# Substitutions in a minibinder against the antirestriction protein ArdA

The target is the antirestriction protein ArdA from Sulfurimonas.

Target sequence: MRVYITDLEAYNCGHLVGNWYTLPMNEDLLAEAIENELQRGKEICNSDHYHEEFFITDYECDYLVISEYSSLTNLNEIAEKMEALDEQQQTAVKIMLENNLANDIDSAIENIDNLICTGEVKISDVAYNYVNDCGLLETMPENLQSYFDYDKLGRDMEIEGSYFEDSDGVLWEYVA

Starting binder sequence: RLPRMRELSPDEARAVLRAFGLPADDEIIYARSLEKPDGTILYDIRREDRSDNVSADPDDPAAALR

Backbone model:
């Protein structure tokens, strides 16, 4: 998560003063870095005004929509919780937040086991694994099993189930 | 919604510096713009030896060159 933090007083005075900050960041170091930016803005503007206010004017985050006045303390906490997860857990949380399966990161983490990675990019392969793992064709003569339409089953599973793609096109199933 | 920020290419940054009558022959380290709701464009252009912040005023003839 990266946020571009802009000196509000400098902005109102006609100067672009700001920087990128990578979150999570130590809170004391972040506060100091922003204070130094605001002091730089005061010097650039040659201002006798207080430069105490800032706002977010750009961001890079693939799981949240960030607004101009989003709380940096809250964003930093979210970034810390995300960084504490492994890659599979991060992918699950991103899917849950992006698809409104959870309202916040704490809820997403609490319910992380409700989202299962299928390991497959095609719904027909998910269907095959389901049939094979459950032995659903065991009572069928072996010479008839090869005629089973996994594409049709996969389409029906996708209609009736809750499947979501990650950034690599891998399918995840929501099982709550 | 956020204001529209954009990164400038080195050539775009040099064009802005020339339009404001500033030295443009140094290496560009960092160049960004922010468009305000009223159409004013703010620039932060940093060169190896110095940093210049410039503003395009709608009433400024140089602003029409952006």
């Amino acid at each position: 998560m990266r946020v571009y933090i802009t000196d509000l007083e400098a902005y109102n005075c006609g100067h672009l003063v700001g920087n990128w900050y990578t979150l999570p960041m130590n809170e004391d170091l972040l506060a100091e870095a922003i204070e130094n930016e605001l002091q730089r803005g005061k010097e650039i503007c040659n201002s006798d005004h207080y430069h105490e206010e800032f706002f977010i004017t750009d961001y890079e985050c693939d799981y949240l929509v960030i607004s101009e006045y989003s709380s940096l303390t809250n964003l930093n906490e979210i970034a810390e919780k995300m960084e504490a997860l492994d890659e599979q857990q991060q992918t699950a949380v991103k899917i849950m937040l992006e698809n409104n399966l959870a309202n916040d990161i704490d809820s997403a983490i609490e319910n992380i086991d409700n989202l299962i990675c299928t390991g497959e990019v095609k719904i027909s392969d998910v269907a095959y694994n389901y049939v094979n793992d459950c032995g659903l064709l065991e009572t069928m003569p072996e010479n008839l099993q090869s005629y089973f339409d996994y594409d049709k089953l996969g389409r029906d599973m996708e209609i009736e189930g809750s499947y979501f793609e990650d950034s690599d096109g891998v399918l995840w199933e929501y099982v709550a | 919604r956020l204001p529209r920020m954009r990164e400038l290419s080195p050539d775009e940054a040099r064009a802005v510096l020339r339009a404001f009558g500033l030295p443009a022959d140094d290496e560009i380290i960092y160049a960004r713009s922010l468009e305000k709701p009223d159409g004013t464009i703010l620039y932060d252009i940093r060169r190896e030896d110095r940093s210049d912040n410039v503003s395009a005023d709608p009433d400024d003839p140089a602003a029409a060159l952006r």

Every structure and effect described here is predicted by computer, and none is measured.

## The N-terminal loop and the sheet face

Trial 1 changes the binder's Leu2 to Trp, Ser33 to Val, Lys36 to Leu and Arg46 to Thr. With these substitutions, the complex is predicted to form far less readily than with the starting design, which remains the running best. In that design, Leu2 lies against the target's Ile56 to Tyr59, Ser67 and Glu68. Lys36 hydrogen-bonds to the backbone of target Tyr11, and Arg46 to target Asn19 and the Gly18 backbone, while Ser33 only grazes target Leu16. The variant has no reliable placement on the target. Crowding by Trp or the loss of long polar side chains could be responsible, but the effects cannot be separated.

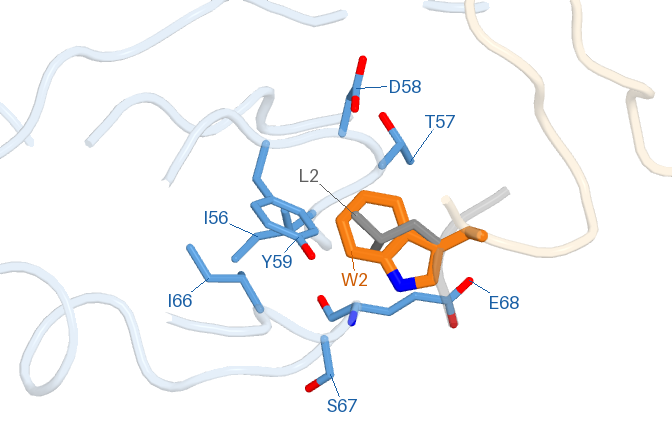
Leu2 to Trp beside target Ile56 to Tyr59 and Ile66 to Glu68, with the old side chain gray, the new one orange and target residues blue. These views use one predicted model apiece and draw its polar contacts as dashes; the text goes by what most predictions agree on, which may be fewer bonds.

Trial 2 changes Ser55 to Glu, in the binder's fourth strand. Predicted binding worsens sharply, and the serine stays. Ser55 makes only marginal contact with target Gly14, yet the variant cannot be positioned with confidence. A longer, negative side chain may be unwelcome near this acidic target, though so faint a contact does not explain the size of the effect.

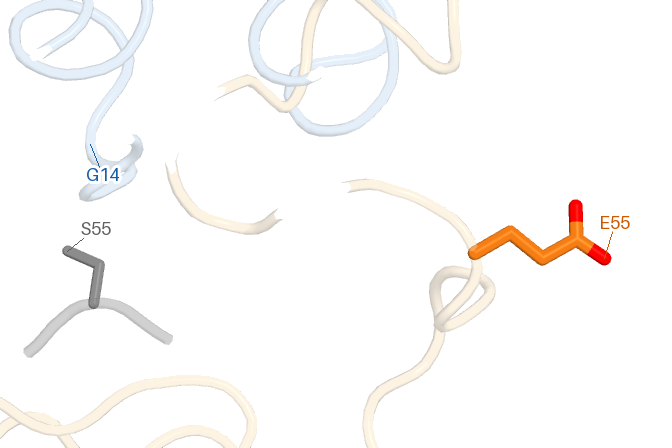
Ser55 to Glu near target Gly14, with the variant laid onto the earlier pose.

In trial 3, the binder is altered by Pro3 to Glu, Arg32 to Asp, Lys36 to Glu and Asp44 to Met. Its modelled grip loosens greatly, and none of these is kept. Pro3 rests against target Thr57 and Glu68, Arg32 forms a salt bridge with target Asp58, and Asp44 lies on target Leu16. No dependable new contacts emerge. Acids at positions 3 and 32 would face the target's own carboxylates, so repulsion is a plausible contributor.

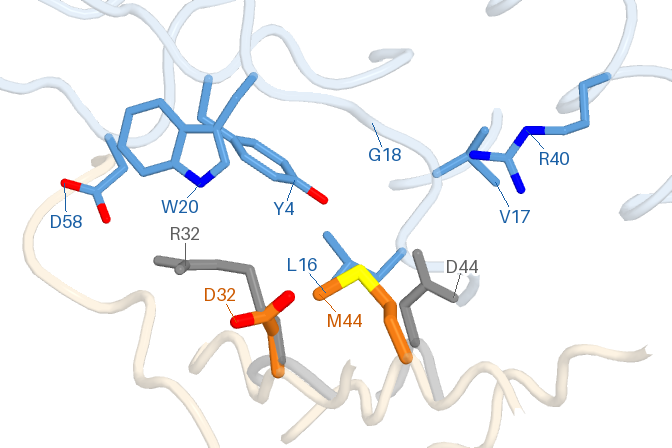
Asp44 to Met and Arg32 to Asp, laid onto the earlier pose, with target Tyr4, Leu16, Trp20, Arg40 and Asp58.

Trial 4 combines Leu2 to Tyr, Met5 to Ile, Asp44 to Tyr and Ser55 to Leu. Carrying these, the binder is expected to attach far less firmly, and the running best is unchanged. Met5, in the first strand, spans target Tyr4, Leu16, Thr57 and Asp58, a reach that the shorter, branched Ile may lack. The other substitutions all add bulk. With the variant's position unresolved, no single cause can be assigned.

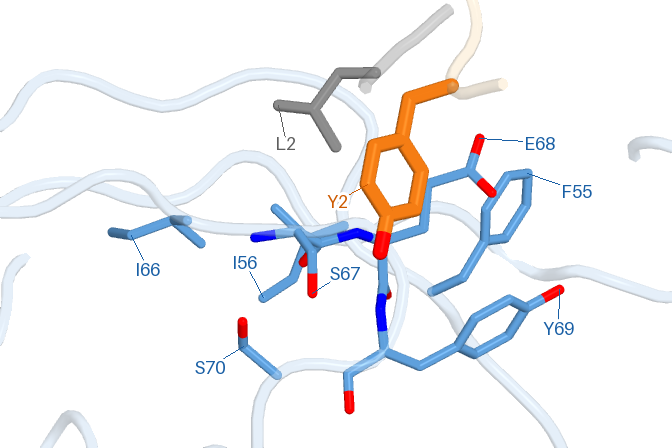
Leu2 to Tyr, laid onto the earlier pose, near target Phe55, Ile56 and Ile66 to Ser70.

## The third strand and target Leu16

Trial 5 pairs Leu42 to Asp with Asp44 to Ser. The pair greatly weakens predicted affinity and is dropped. Leu42 covers target Tyr11, Gly14 and Leu16, and Asp44 also contacts that leucine. The variant finds no settled position. Burying a carboxylate against a largely nonpolar patch is generally costly, which could account for the result, although the change at position 44 may also matter.

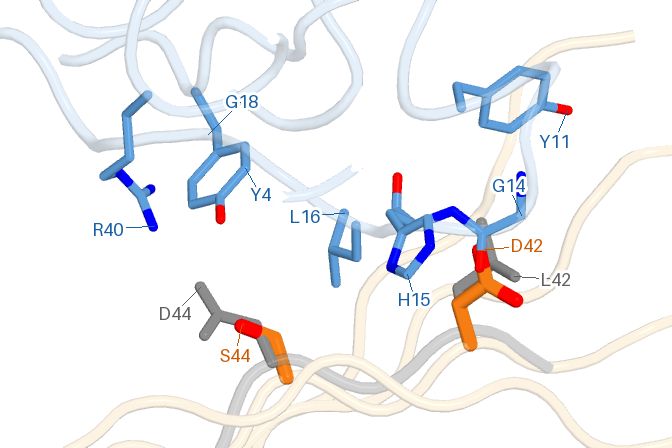
Leu42 to Asp and Asp44 to Ser, laid onto the earlier pose, with target Tyr11, Gly14 to Leu16 and Arg40.

Trial 6 tests Asp44 to Ile alone. The prediction is that it severely impairs binding, so Asp44 is retained. Ile might seem a natural partner for target Leu16, but no credible complex results. Target Arg40 is also nearby, and the site may therefore prefer a negative charge. That reading fits the Met, Tyr and Ser variants too, although each of those carries other substitutions.

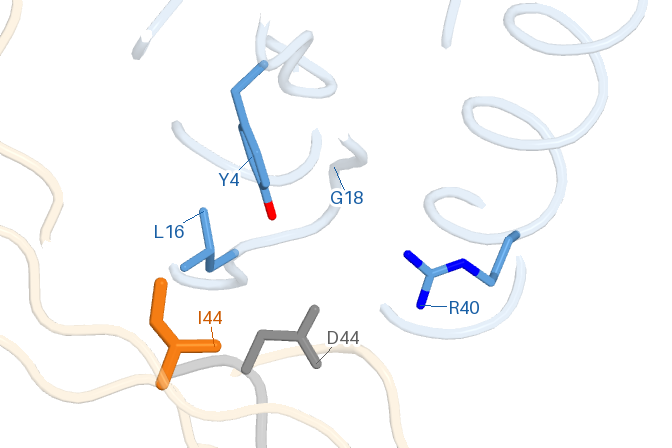
Asp44 to Ile, laid onto the earlier pose, with target Tyr4, Leu16, Gly18 and Arg40.

## The target's Thr57 strand and His15 loop

Trial 7 changes the binder's Pro3 to Arg. Upon this substitution, the complex is predicted to form more readily, and the variant becomes the running best. Where Pro3 rests on target Thr57 and Glu68, Arg3 hydrogen-bonds through its backbone to target Asp58. It also bonds to the backbone of target Tyr59 and lies against that residue. Proline lacks a backbone NH, so replacing it probably frees the loop for such bonding, and a positive charge suits the acidic surroundings.

Neighboring contacts shift as well. Binder Leu2 trades target Asp58 for Ile66, Arg4 gains a salt bridge to target Glu68, and the Met5 backbone bonds to target Asp58. Binder Tyr30 loses its hydrogen bond to target Tyr4, and Arg32 its salt bridge to target Asp58.

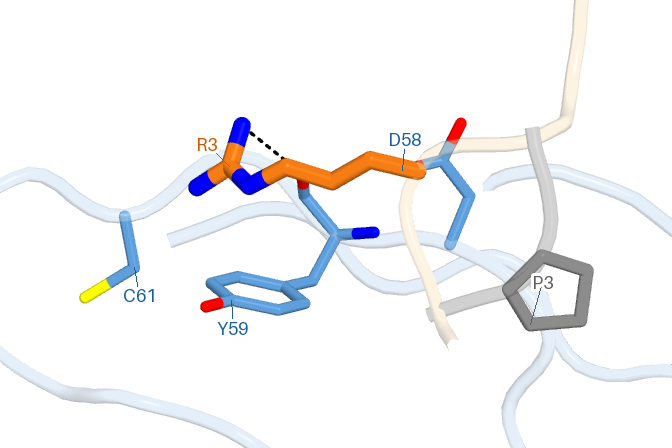
Pro3 to Arg near target Asp58, Tyr59 and Cys61, with the old binder laid onto the new pose.

Trial 8 changes Asn53 to Thr, in the fourth strand. Computed binding falls steeply against the new running best, and Asn53 stays. The asparagine hydrogen-bonds to the backbone of target Leu16 and contacts target Ile44, while its own backbone bonds to target His15. The Thr variant cannot be placed reliably. Its shorter side chain probably cannot reproduce the reach and bonding geometry of the amide.

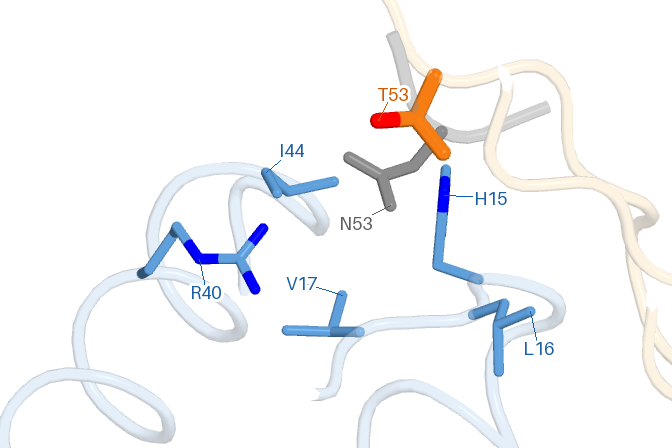
Asn53 to Thr with target His15, Leu16, Val17, Arg40 and Ile44.

## The surface around target Arg40 and Tyr4

In trial 9, the binder is altered by Arg1 to Gly, Tyr43 to Phe, Arg46 to Gln and Asp60 to Ser. Its predicted grip tightens, and all four are carried forward. The contacts explain little. Arg1 only brushes target Glu68, Gly1 has no persistent partner, position 43 skims target Leu16 with either ring, and position 60 stays out of contact. Arg46 has no stable contact in the preceding design, and Gln46 lightly touches target Arg40. Binder Arg4 even loses its salt bridge to target Glu68, and Arg32 a hydrogen bond to target Asn19. Removing a positive charge near target Arg40 may help, but that effect is not isolated.

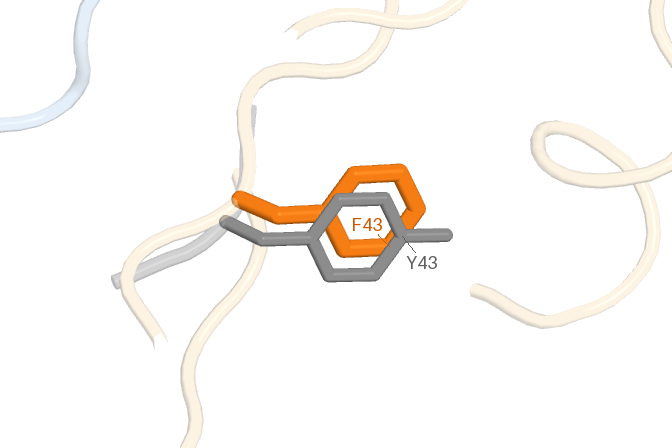
Tyr43 to Phe, with no target residue close enough to be drawn.

Trial 10 changes Tyr30 to His and Arg32 to Ala, both in the second strand. Carrying the pair, the binder is expected to attach more firmly, and this design becomes the running best. Tyr30 has only a glancing contact with target Arg40, whereas His30 hydrogen-bonds to target Tyr4 and lies against target Asn19. Ala32 keeps the contact that Arg32 makes with target Tyr4. Elsewhere, the Gly1 backbone bonds to target Asp58 and Arg3 pairs backbone to backbone with target Thr57, while Asn53 lets go of target His15. The smaller side chains may allow closer seating, though neither can be credited alone.

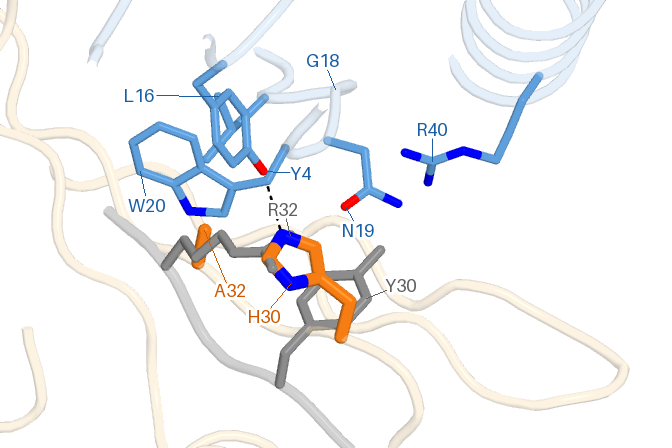
Arg32 to Ala and Tyr30 to His with target Tyr4, Leu16, Gly18, Asn19, Trp20 and Arg40.

## The second and fourth strands

Trial 11 combines Ser33 to Pro with Asn53 to Phe. Together they greatly weaken modelled affinity, and both are discarded. Ser33 sits at the fringe of target Leu16, and Asn53 bonds to that residue's backbone. No trustworthy arrangement is found for the variant. Proline tends to disrupt a strand, and a Phe side chain cannot replace the amide's hydrogen bond, so either could be responsible.

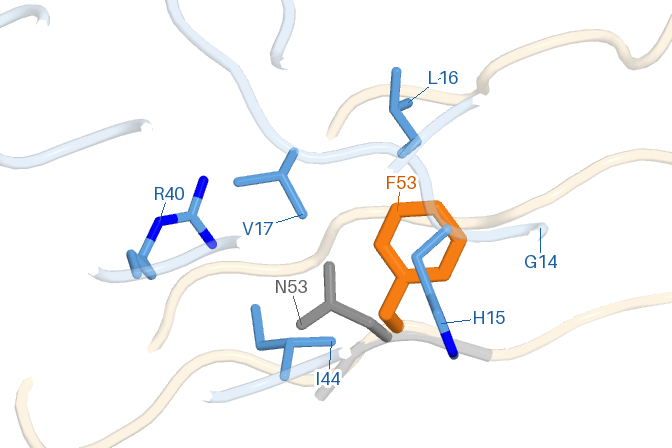
Asn53 to Phe, laid onto the earlier pose, with target Gly14 to Val17, Arg40 and Ile44.

Trial 12 changes only Ser33 to Ala. This is predicted to impair binding severely, and the serine is kept. The variant's placement is uncertain, and the slight contact of Ser33 with target Leu16 does not explain why. The hydroxyl may support the binder's own structure, an inference also compatible with the Val and Pro variants.

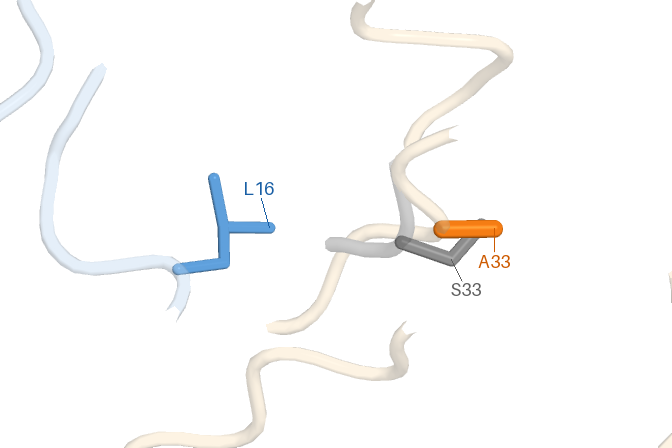
Ser33 to Ala near target Leu16, with the variant laid onto the earlier pose.

## The N-terminal residues and their partners across the sheet

Trial 13 changes Arg3 to Pro, Phe20 to His, Phe43 to Tyr and Asn53 to Ser. With these, the computed complex forms far less readily, and the running best stands. Arg3 now hydrogen-bonds to target Tyr11, pairs with the backbone of target Thr57 and forms a salt bridge with target Glu68. Pro3 holds none of these, and the Gly1 bond to target Asp58 disappears too. Ser53 bonds to target His15 in place of the asparagine's contacts with target Leu16 and Ile44. Position 20 remains away from the target, and position 43 remains marginal. Trials 7 and 8 suggest that positions 3 and 53 both contribute.

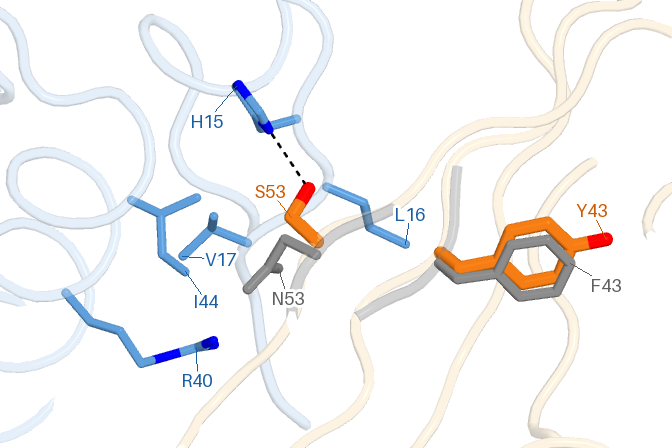
Asn53 to Ser and Phe43 to Tyr with target His15, Leu16, Val17, Arg40 and Ile44.

Trial 14 changes Leu2 to Glu, Ala32 to Val, Lys36 to Arg and Leu42 to Glu. Predicted binding worsens greatly, and the set is dropped. Glu2 gives up the leucine's broad contact with the target, and Glu42 barely reaches target Gly14 and Leu16. Arg3 also loses its hydrogen bonds to target Tyr11 and Thr57. Val32 adds contact with target Leu16, and Arg36 adds a bond to the target Tyr11 backbone, but these gains apparently cannot offset replacing both leucines with acids.

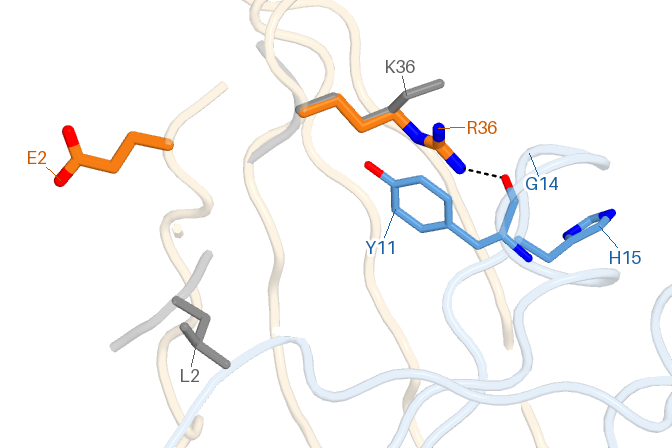
Leu2 to Glu and Lys36 to Arg, with target Tyr11, Gly14 and His15 drawn and the old binder laid onto the new pose.

In trial 15, the binder is altered by Gly1 to Tyr and Glu7 to Leu. Its modelled grip loosens greatly, and neither is adopted. Leu7 settles against target Trp20, which Glu7 only grazes. However, Tyr1 exchanges the backbone bond to target Asp58 for a faint touch on target Glu68. Binder His30 also leaves target Asn19, and Leu42 leaves target His15. A bulky first residue may disturb how the loop sits, though Leu7 cannot be excluded as a cause.

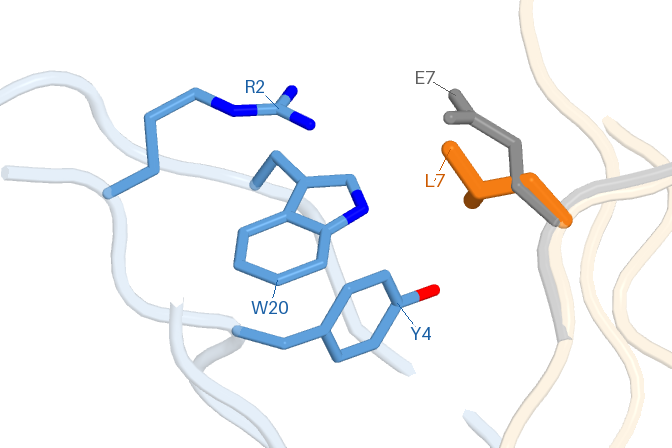
Glu7 to Leu with target Arg2, Tyr4 and Trp20.

Trial 16 changes Gly1 to Arg and Ser33 to Asp. Carrying these, the binder is expected to attach far less firmly, and the running best is retained. Arg1 has no lasting contact, so the bond to target Asp58 is again lost, while Asp33 remains peripheral to target Leu16. Binder Arg3 and Leu34 no longer lie against target Thr57, and His30 leaves target Asn19. Glycine may suit this arrangement of the loop, but trial 12 shows that position 33 is sensitive on its own.

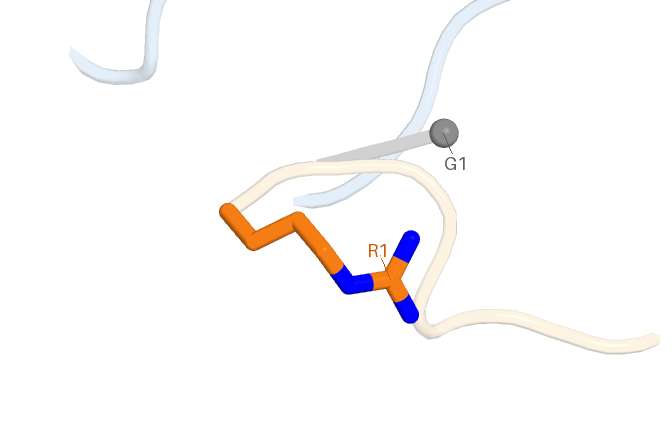
Gly1 to Arg, with the old binder laid onto the new pose and no target residue close enough to be drawn.

## The whole interface

The best design overall comes from trial 10. It carries Arg1 to Gly, Pro3 to Arg, Tyr30 to His, Arg32 to Ala, Tyr43 to Phe, Arg46 to Gln and Asp60 to Ser. It is predicted to bind far better than the starting design, with a confidently modelled interface.

Final binder sequence: GLRRMRELSPDEARAVLRAFGLPADDEIIHAASLEKPDGTILFDIQREDRSDNVSADPDSPAAALR

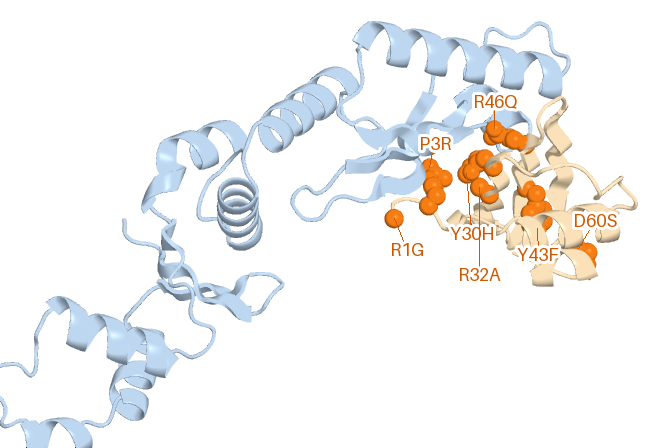
The final complex, with the target pale blue, the binder pale orange and side chains that differ from the start as orange spheres.

The predictions favor an N-terminal loop that bonds through its backbone to target Thr57 and Asp58. Leu2 fits between the target's Ile56 to Tyr59 and Ile66 to Glu68 segments, and Arg3 reaches target Tyr11 and Glu68. Arg in place of Pro3 is the only gain traced to a single substitution. Gly1 is supported only in combination.

At the center, the favored design covers target Leu16 with nonpolar Met5, Leu34 and Leu42, and places Lys36 against target Tyr11. Polar His30 and small Ala32 meet target Tyr4. Around target Arg40, acidic or neutral polar side chains appear to suit best: Asp44 forms a salt bridge with it, Ser51 hydrogen-bonds to it, and Gln46 lies against it while bonding to target Gly18 and Asn19. Asn53 secures the backbone of target Leu16.

The predictions argue against Pro at binder position 3, Ala at 33, Ile at 44, Thr at 53 and Glu at 55, each compared in isolation. Less directly, they disfavor acids at positions 2 and 42, aromatic rings at position 2 and large side chains at position 1. Ser33 and Ser55 are best kept, even though they scarcely contact the target.